# A helical minibinder against a CdiI C-terminal domain

A tryptophan on the last strand of the site offers its broad indole ring to an approaching helix. It belongs to the target, a CdiI C-terminal domain-containing protein from a Gemmatimonadales bacterium, where it shares a largely strand-built surface with other aromatic and acidic residues. The binder is a 63-residue miniprotein that meets this surface with two helices.

Target sequence: MSTADAKDAHRHAFELKLIGEPQGEGDRLFIWGRMTFGHFHDDFQAPLYDWAPGDYTAQWLEAATRLVEGAPVAVFLTHMVHPSAAYHLGWPAWREGDQVFLQERLFLTEQLTAPFDPQQPEAHAGPRRELTPDGERIAQWRVKLGDVADFLRRRSAGQSG

Starting binder: MKKERKELADILAEILRLIRRIIEAIEEDSPYNWETIQRSSQNLKELIKLYIKKAKELEEEEE

This is the structural model for those sequences.
């Protein structure tokens, strides 16, 4: 699939979804996912050892719900092998008024002040920073809170319940 | 032990994905590519360090 076709196909400024079916490669089991945060888009591999595909999508709905309901920060997890794994990947999303700022966070377990909690990953996010301690800009993307609310409505409407 | 090999394979898979993503971003020639390259490079650096650390730990455990 060409990059131009992917850009033209995106109608939503905030999207997280799984693509296709679970795949195995040797000892690895994973499912592809796709994200869009404003102008940013990427495909990622979500490992399926401890979490099933539904665990990822449920976590994304919970994170979006937190933001819409007024929480100052939520985290959308994209890589969770198991709670004690050496690292996790996710996207802290900080709500500031009607704007939501997202940065990808590599959660290195040895650097956390408490064991990683996939049920409350926002506890590990900290405040939003625009610069590293070395003064370098941290890549971030911005969407409107309404874009996150729209995502929640789309995903909730798709669940017959 | 089997768990440790799976962990190394998972780390390596993410490293390879990030390398591919950087190459794709260079080839796309989009005004937003620097942010993708920066993000991917930062994570790549940390994951390579992590891979080396974990590989040495596994080598020391296997006799």
């Amino acid at each position: 699939m060409s990059t131009a076709d992917a850009k033209d196909a995106h109608r939503h400024a905030f999207e997280l979804k799984l693509i296709g079916e679970p795949q195995g490669e040797g000892d690895r089991l994973f499912i592809w996912g796709r994200m869009t945060f404003g102008h940013f888009h990427d495909d990622f591999q979500a490992p399926l050892y401890d979490w099933a595909p539904g665990d990822y999508t449920a976590q994304w709905l919970e994170a979006a719900t937190r933001l819409v309901e007024g929480a100052p920060v939520a985290v959308f997890l994209t890589h969770m092998v198991h709670p004690s794994a050496a690292y996790h990947l996710g996207w802290p999303a900080w709500r500031e008024g009607d704007q939501v700022f997202l940065q990808e966070r590599l959660f290195l377990t040895e650097q956390l002040t408490a064991p990683f909690d996939p049920q409350q990953p926002e506890a590990h996010a900290g405040p939003r920073r625009e610069l590293t301690p070395d003064g370098e800009r941290i890549a971030q993307w911005r969407v409107k809170l309404g874009d996150v609310a729209d995502f929640l409505r789309r995903r909730s409407a798709g669940q017959s319940g | 032990m089997k768990k440790e090999r799976k962990e190394l394979a998972d780390i390596l898979a993410e490293i390879l994905r990030l390398i591919r993503r950087i190459i794709e971003a260079i080839e796309e020639d989009s005004p937003y590519n620097w942010e993708t390259i920066q993000r991917s490079s930062q994570n790549l650096k940390e994951l390579i360090k992590l891979y080396i650390k974990k590989a040495k730990e596994l080598e020391e455990e296997e006799e």

None of these binders has been made or assayed, and all structures and outcomes are computed. Each trial makes one mutation in the parent, the best design up to that point.

## Alanine 13 to glutamate

Ala13, on the binder's first helix, rests against the target's Arg28. With glutamate here, the modelled interface deteriorates. Despite their opposite charges, Glu13 only grazes Arg28, and the binder's Asp10 loses its hydrogen bonds to the target's His79 and Tyr87. The spot may suit a small side chain.

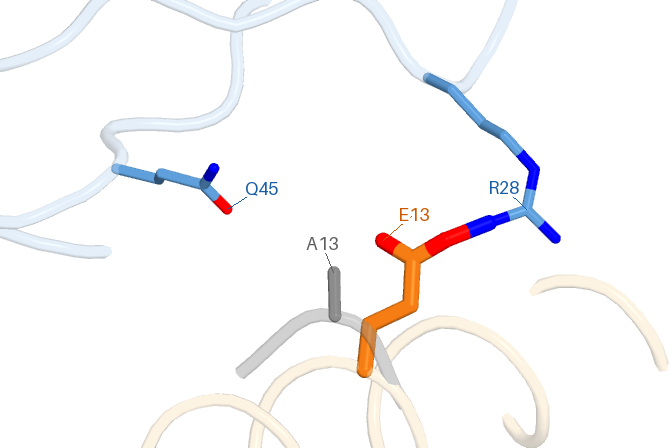
Alanine 13 to glutamate beside Arg28 and Gln45, with the old side chain gray, the new one orange and target residues blue. The close-ups each come from a single predicted structure, whose polar contacts are dashed; only those that persist from model to model count as bonds in the text.

## Leucine 50 to phenylalanine

On the binder's second helix, Leu50 lies against the target's Ala86 and Tyr87. Phenylalanine is predicted to weaken binding greatly. The binder shifts, the ring meets the target's Leu108 instead, and the binder's Glu7 and Asp10 lose their hydrogen bonds. The ring probably cannot fit where leucine sits.

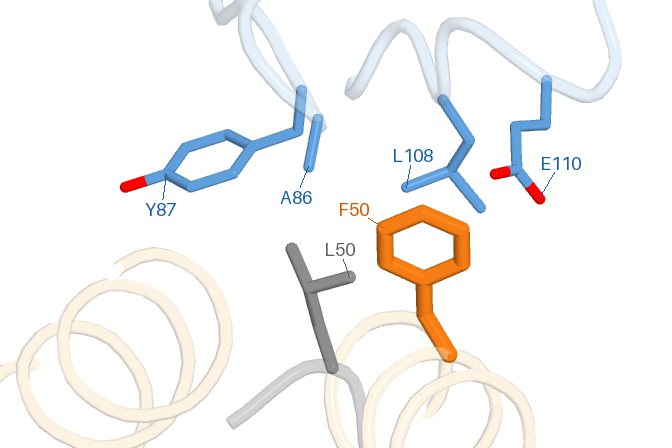
Leucine 50 to phenylalanine, with the target's Ala86, Tyr87, Leu108 and Glu110.

## Leucine 50 to alanine

This trial trims the same leucine, which touches the target's Ala86 and Tyr87, to a methyl group. The predicted effect is negative. Again the binder moves, position 50 ends up against the target's Leu108, and the same hydrogen bonds vanish. Since larger and smaller residues both disturb the pose, leucine's particular shape seems to hold it in register.

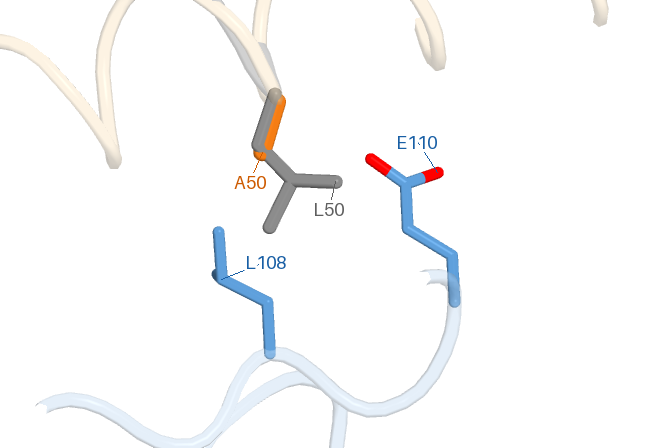
Leucine 50 to alanine near the target's Leu108 and Glu110, with the old binder laid onto the new pose.

## Arginine 21 to aspartate

Arg21, on the first helix, forms a salt bridge with the target's Asp42 and a hydrogen bond to the backbone of its His41. The aspartate variant is a poorer predicted binder. Asp21 makes no lasting contact, probably being too short and of the same charge as Asp42. The binder's Asp10 again lets go of His79 and Tyr87.

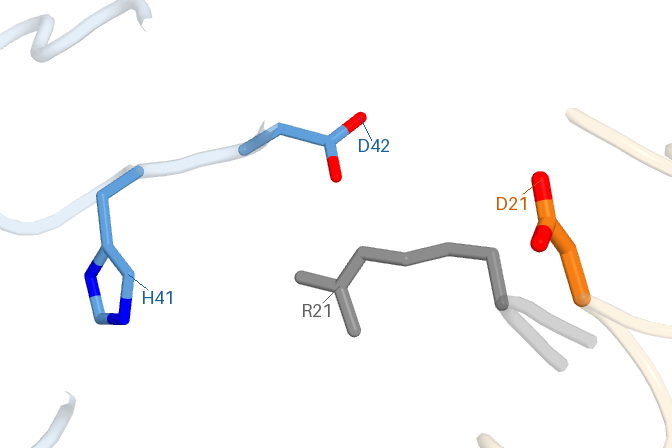
Arginine 21 to aspartate, with the target's His41 and Asp42.

## Lysine 6 to arginine

Lys6, early in the first helix, only brushes the target's Asp27. With arginine, the modelled interface improves, and this design becomes the parent. Arg6 lies against the target's Asp27 and Tyr49, where its flat guanidinium likely offers more surface than lysine's amine. Elsewhere, the binder's Arg21 gains a salt bridge to the target's Glu104, while its Arg39 loses one to Asp42.

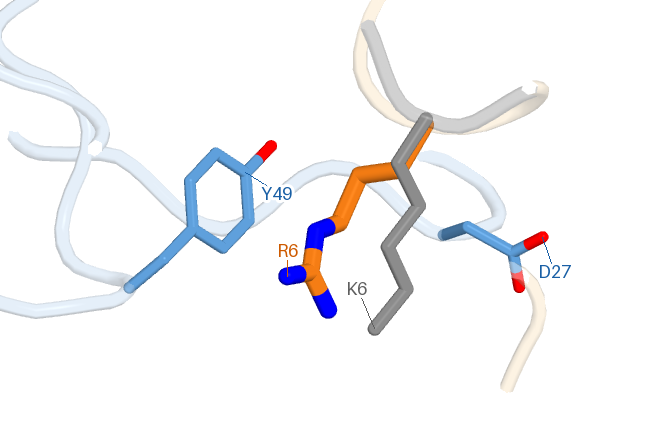
Lysine 6 to arginine, with the target's Asp27 and Tyr49.

## Arginine 39 to phenylalanine

In the new parent, Arg39 on the second helix touches the target's Glu104 and hydrogen-bonds to its backbone, but sits near the like charge of its Arg105. Phenylalanine leaves predicted binding about the same. The ring contacts the target's Glu104 and Ala139, so relief from repulsion may simply offset the lost hydrogen bond. The parent keeps arginine.

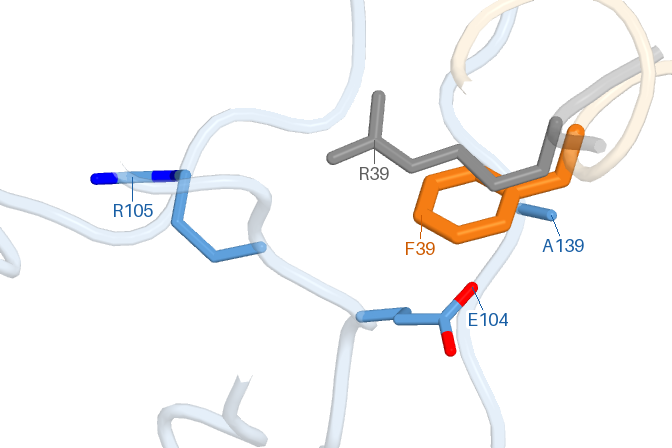
Arginine 39 to phenylalanine, with the target's Glu104, Arg105 and Ala139.

## Tyrosine 32 to valine

The binder's Tyr32, on the second helix, touched the target's His39 in the starting design but has no stable partner in this parent. The predicted effect of valine is neutral. Val32 finds no partner either, so little seems to be exchanged, and tyrosine stays.

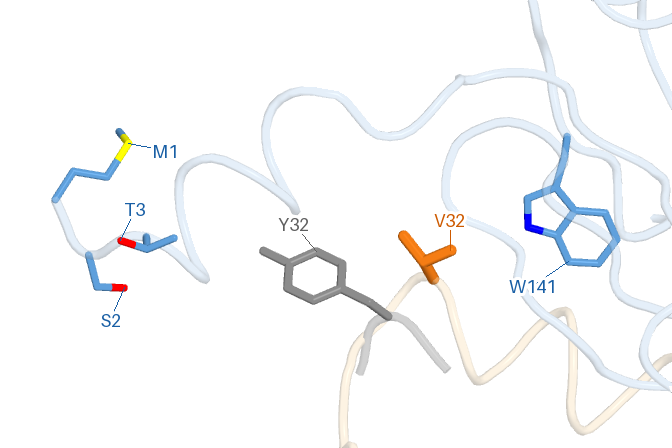
Tyrosine 32 to valine, with the target's Met1, Ser2, Thr3 and Trp141.

## Arginine 39 to methionine

The binder's Arg39 still lies against the target's Glu104, close to Arg105. Methionine is predicted to strengthen binding and is carried forward. Met39 settles among the target's Phe40, Trp91, Glu104, Ala139 and Trp141. Phenylalanine also removed the charge, without predicted benefit, so the likely advantage is a flexible, nonpolar chain that reaches aromatic residues the rigid ring misses.

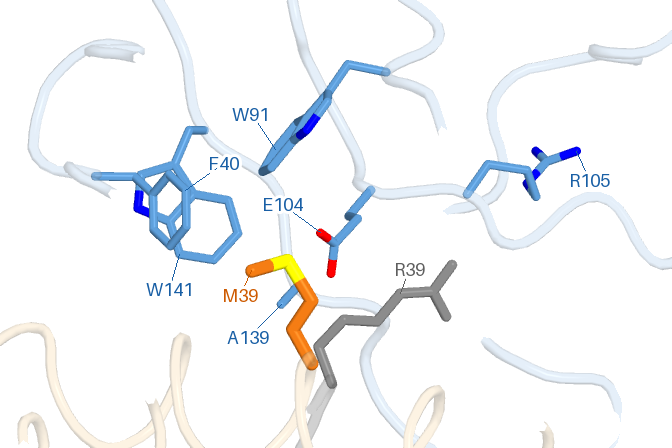
Arginine 39 to methionine, with the target's Phe40, Trp91, Glu104, Arg105, Ala139 and Trp141.

## Glutamine 38 to leucine

Gln38, on the second helix, hydrogen-bonds to the backbone of the target's Arg137. With leucine, the modelled interface is essentially unchanged. Leu38 only skims the target's Arg137 and Ala139, but the binder's Glu35 gains a hydrogen bond to the backbone of the target's Gln140, which may compensate. Glutamine is retained.

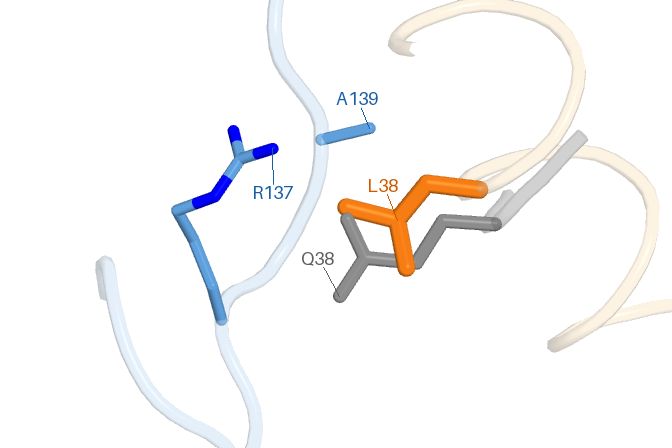
Glutamine 38 to leucine, with the target's Arg137 and Ala139.

## Arginine 17 to phenylalanine

From the first helix, Arg17 pairs with the target's Asp42, hydrogen-bonds to the Asp43 backbone and leans on Phe44. The phenylalanine variant is about as good a predicted binder as the parent and is not adopted. Its ring lies against the target's Trp32, Asp43 and Phe44, while the binder's Arg20 takes up a salt bridge to Asp42. New packing and a substitute charge plausibly cover the loss.

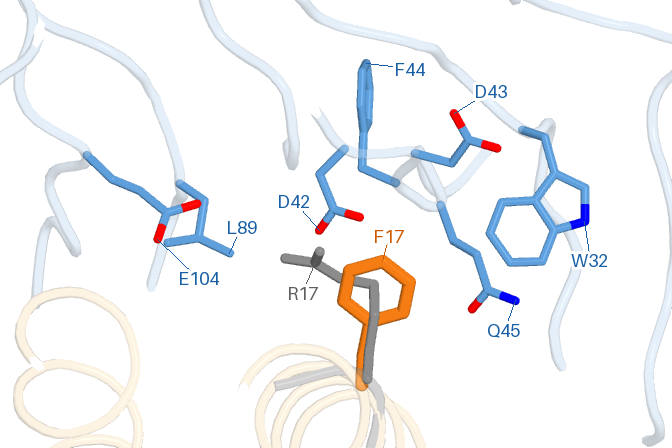
Arginine 17 to phenylalanine, with target residues including Trp32, Asp42, Asp43 and Phe44.

## Lysine 53 to glutamate

Lys53, late in the second helix, forms a salt bridge with the target's Glu110. Reversing its charge makes little predicted difference, and lysine stays. Glu53 now sits near a like charge, which suggests that this pair contributes little, perhaps because water screens it.

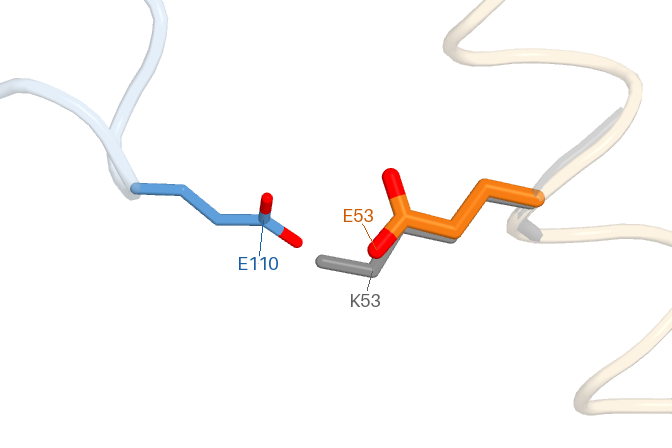
Lysine 53 to glutamate, with the target's Glu110.

## Arginine 21 to tryptophan

The binder's Arg21 now bridges the target's Asp42 and Glu104 and lies against its Phe40. With tryptophan, the modelled interface deteriorates sharply. Trp21 touches and hydrogen-bonds to Asp42, but the salt bridges are gone, as is the bond from the binder's Arg17 to the target's Asp43 backbone. A neutral donor apparently cannot replace a positive charge between these carboxylates.

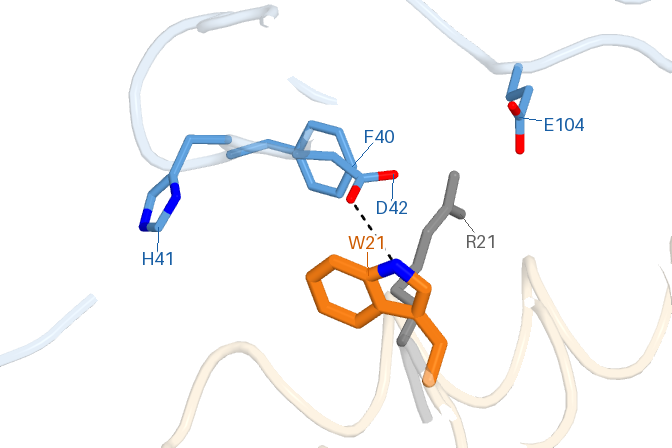
Arginine 21 to tryptophan, with the target's Phe40, His41, Asp42 and Glu104.

## Arginine 21 to proline

The same arginine, with its contacts to the target's Phe40, Asp42 and Glu104, becomes proline. The predicted effect is strongly negative. Pro21 holds no lasting contact, and the binder's Ala9 and Ala13 come away from the target's Arg28. Like aspartate and tryptophan, proline lacks the positive charge, and it probably strains the helix too.

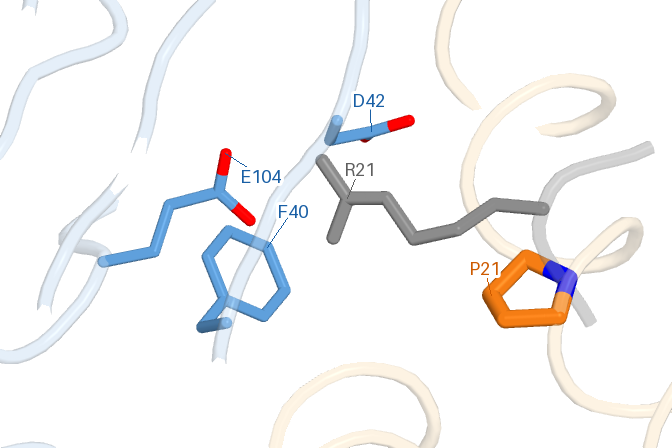
Arginine 21 to proline, with the target's Phe40, Asp42 and Glu104.

## Glutamate 28 to asparagine

The binder's Glu28 sits in the loop between its helices, without a regular partner on the target. Asparagine leaves the modelled interface much as it was and is not kept. Asn28 is equally unengaged, which likely explains the indifference.

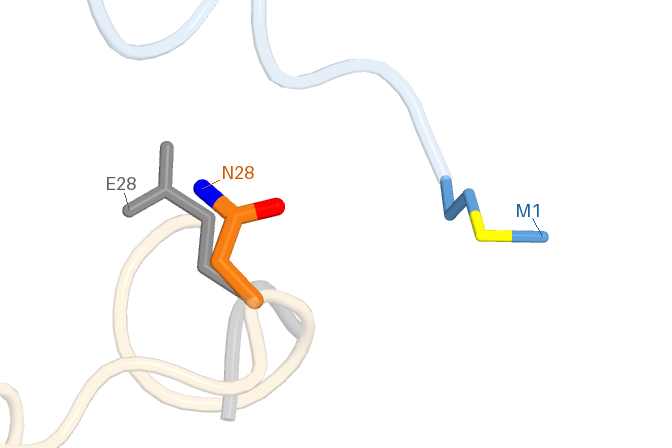
Glutamate 28 to asparagine, with the target's Met1.

## Alanine 9 to arginine

Ala9, on the first helix, touches the target's Arg28. Arginine is predicted neither to strengthen nor to weaken binding appreciably, so alanine remains. Arg9 keeps that contact and adds a salt bridge to the target's Asp27, while the binder's Met39 loses touch with the target's Trp141. The gain and loss may cancel.

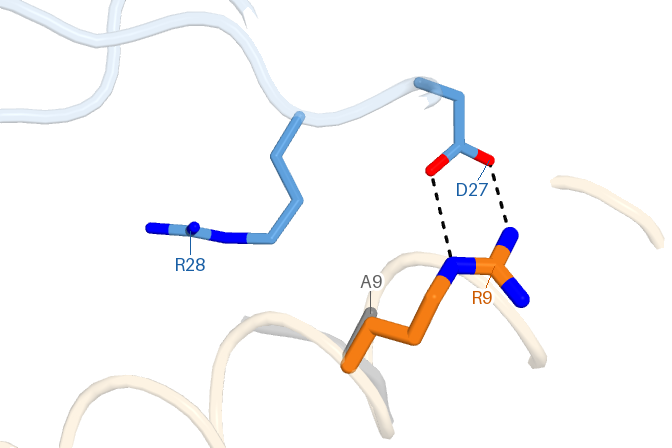
Alanine 9 to arginine, with the target's Asp27 and Arg28.

## Threonine 36 to valine

Thr36, on the second helix, makes only glancing contact with the target's Phe40 and Trp141. The valine variant is a better predicted binder and becomes the parent. Val36 rests against both aromatic residues. Exchanging a hydroxyl for a methyl preserves the branched shape and probably suits the nonpolar patch that the binder's Met39 also occupies.

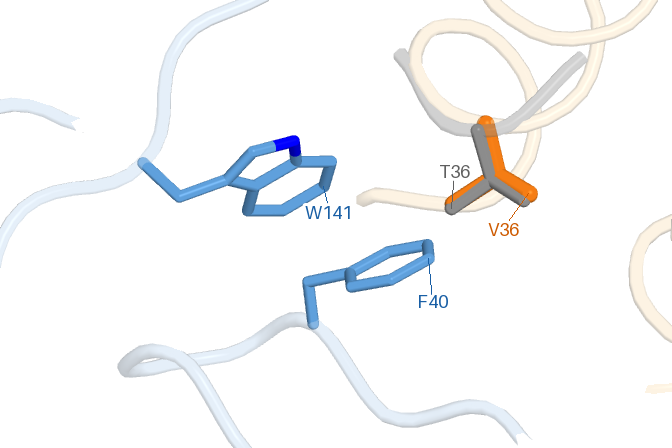
Threonine 36 to valine, with the target's Phe40 and Trp141.

## The resulting design

The best design carries lysine 6 to arginine, arginine 39 to methionine and threonine 36 to valine. It is a far better predicted binder than the starting design, and its interface is modelled with confidence.

Final binder: MKKERRELADILAEILRLIRRIIEAIEEDSPYNWEVIQMSSQNLKELIKLYIKKAKELEEEEE

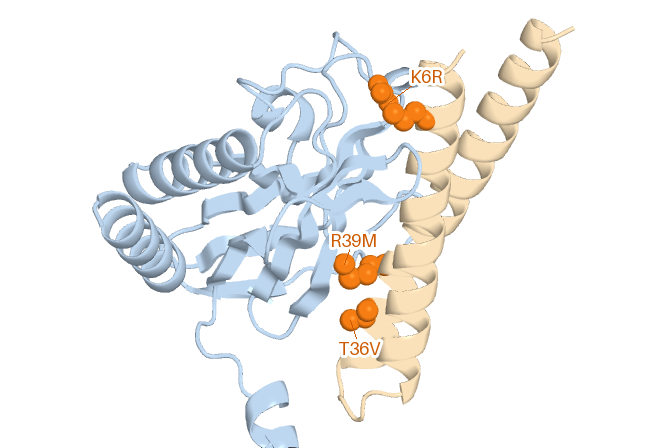
The final complex, with the target pale blue, the binder pale orange and side chains that differ from the start as orange spheres.

## What the target asks of a binder

The predictions favor nonpolar side chains of modest size at the target's aromatic patch: flexible methionine at binder position 39, among Phe40, Trp91 and Trp141, and valine at 36. They favor arginine at 21, between the target's Asp42 and Glu104, and arginine over lysine at 6, against its Tyr49. Leucine at 50 appears to hold the pose at the target's Ala86 and Tyr87, and alanine suits 13, beside its Arg28. The hydrogen bonds from the binder's Asp10 to His79 and Tyr87 look worth preserving, since several poorer predicted binders lose them, although Asp10 itself was never mutated.

Binder positions 9, 17, 28, 32, 38 and 53 tolerate the substitutions tried, so a visible salt bridge does not always matter to predicted binding. The models argue against glutamate at 13, against phenylalanine or alanine at 50, and against giving up Arg21 for aspartate, tryptophan or proline.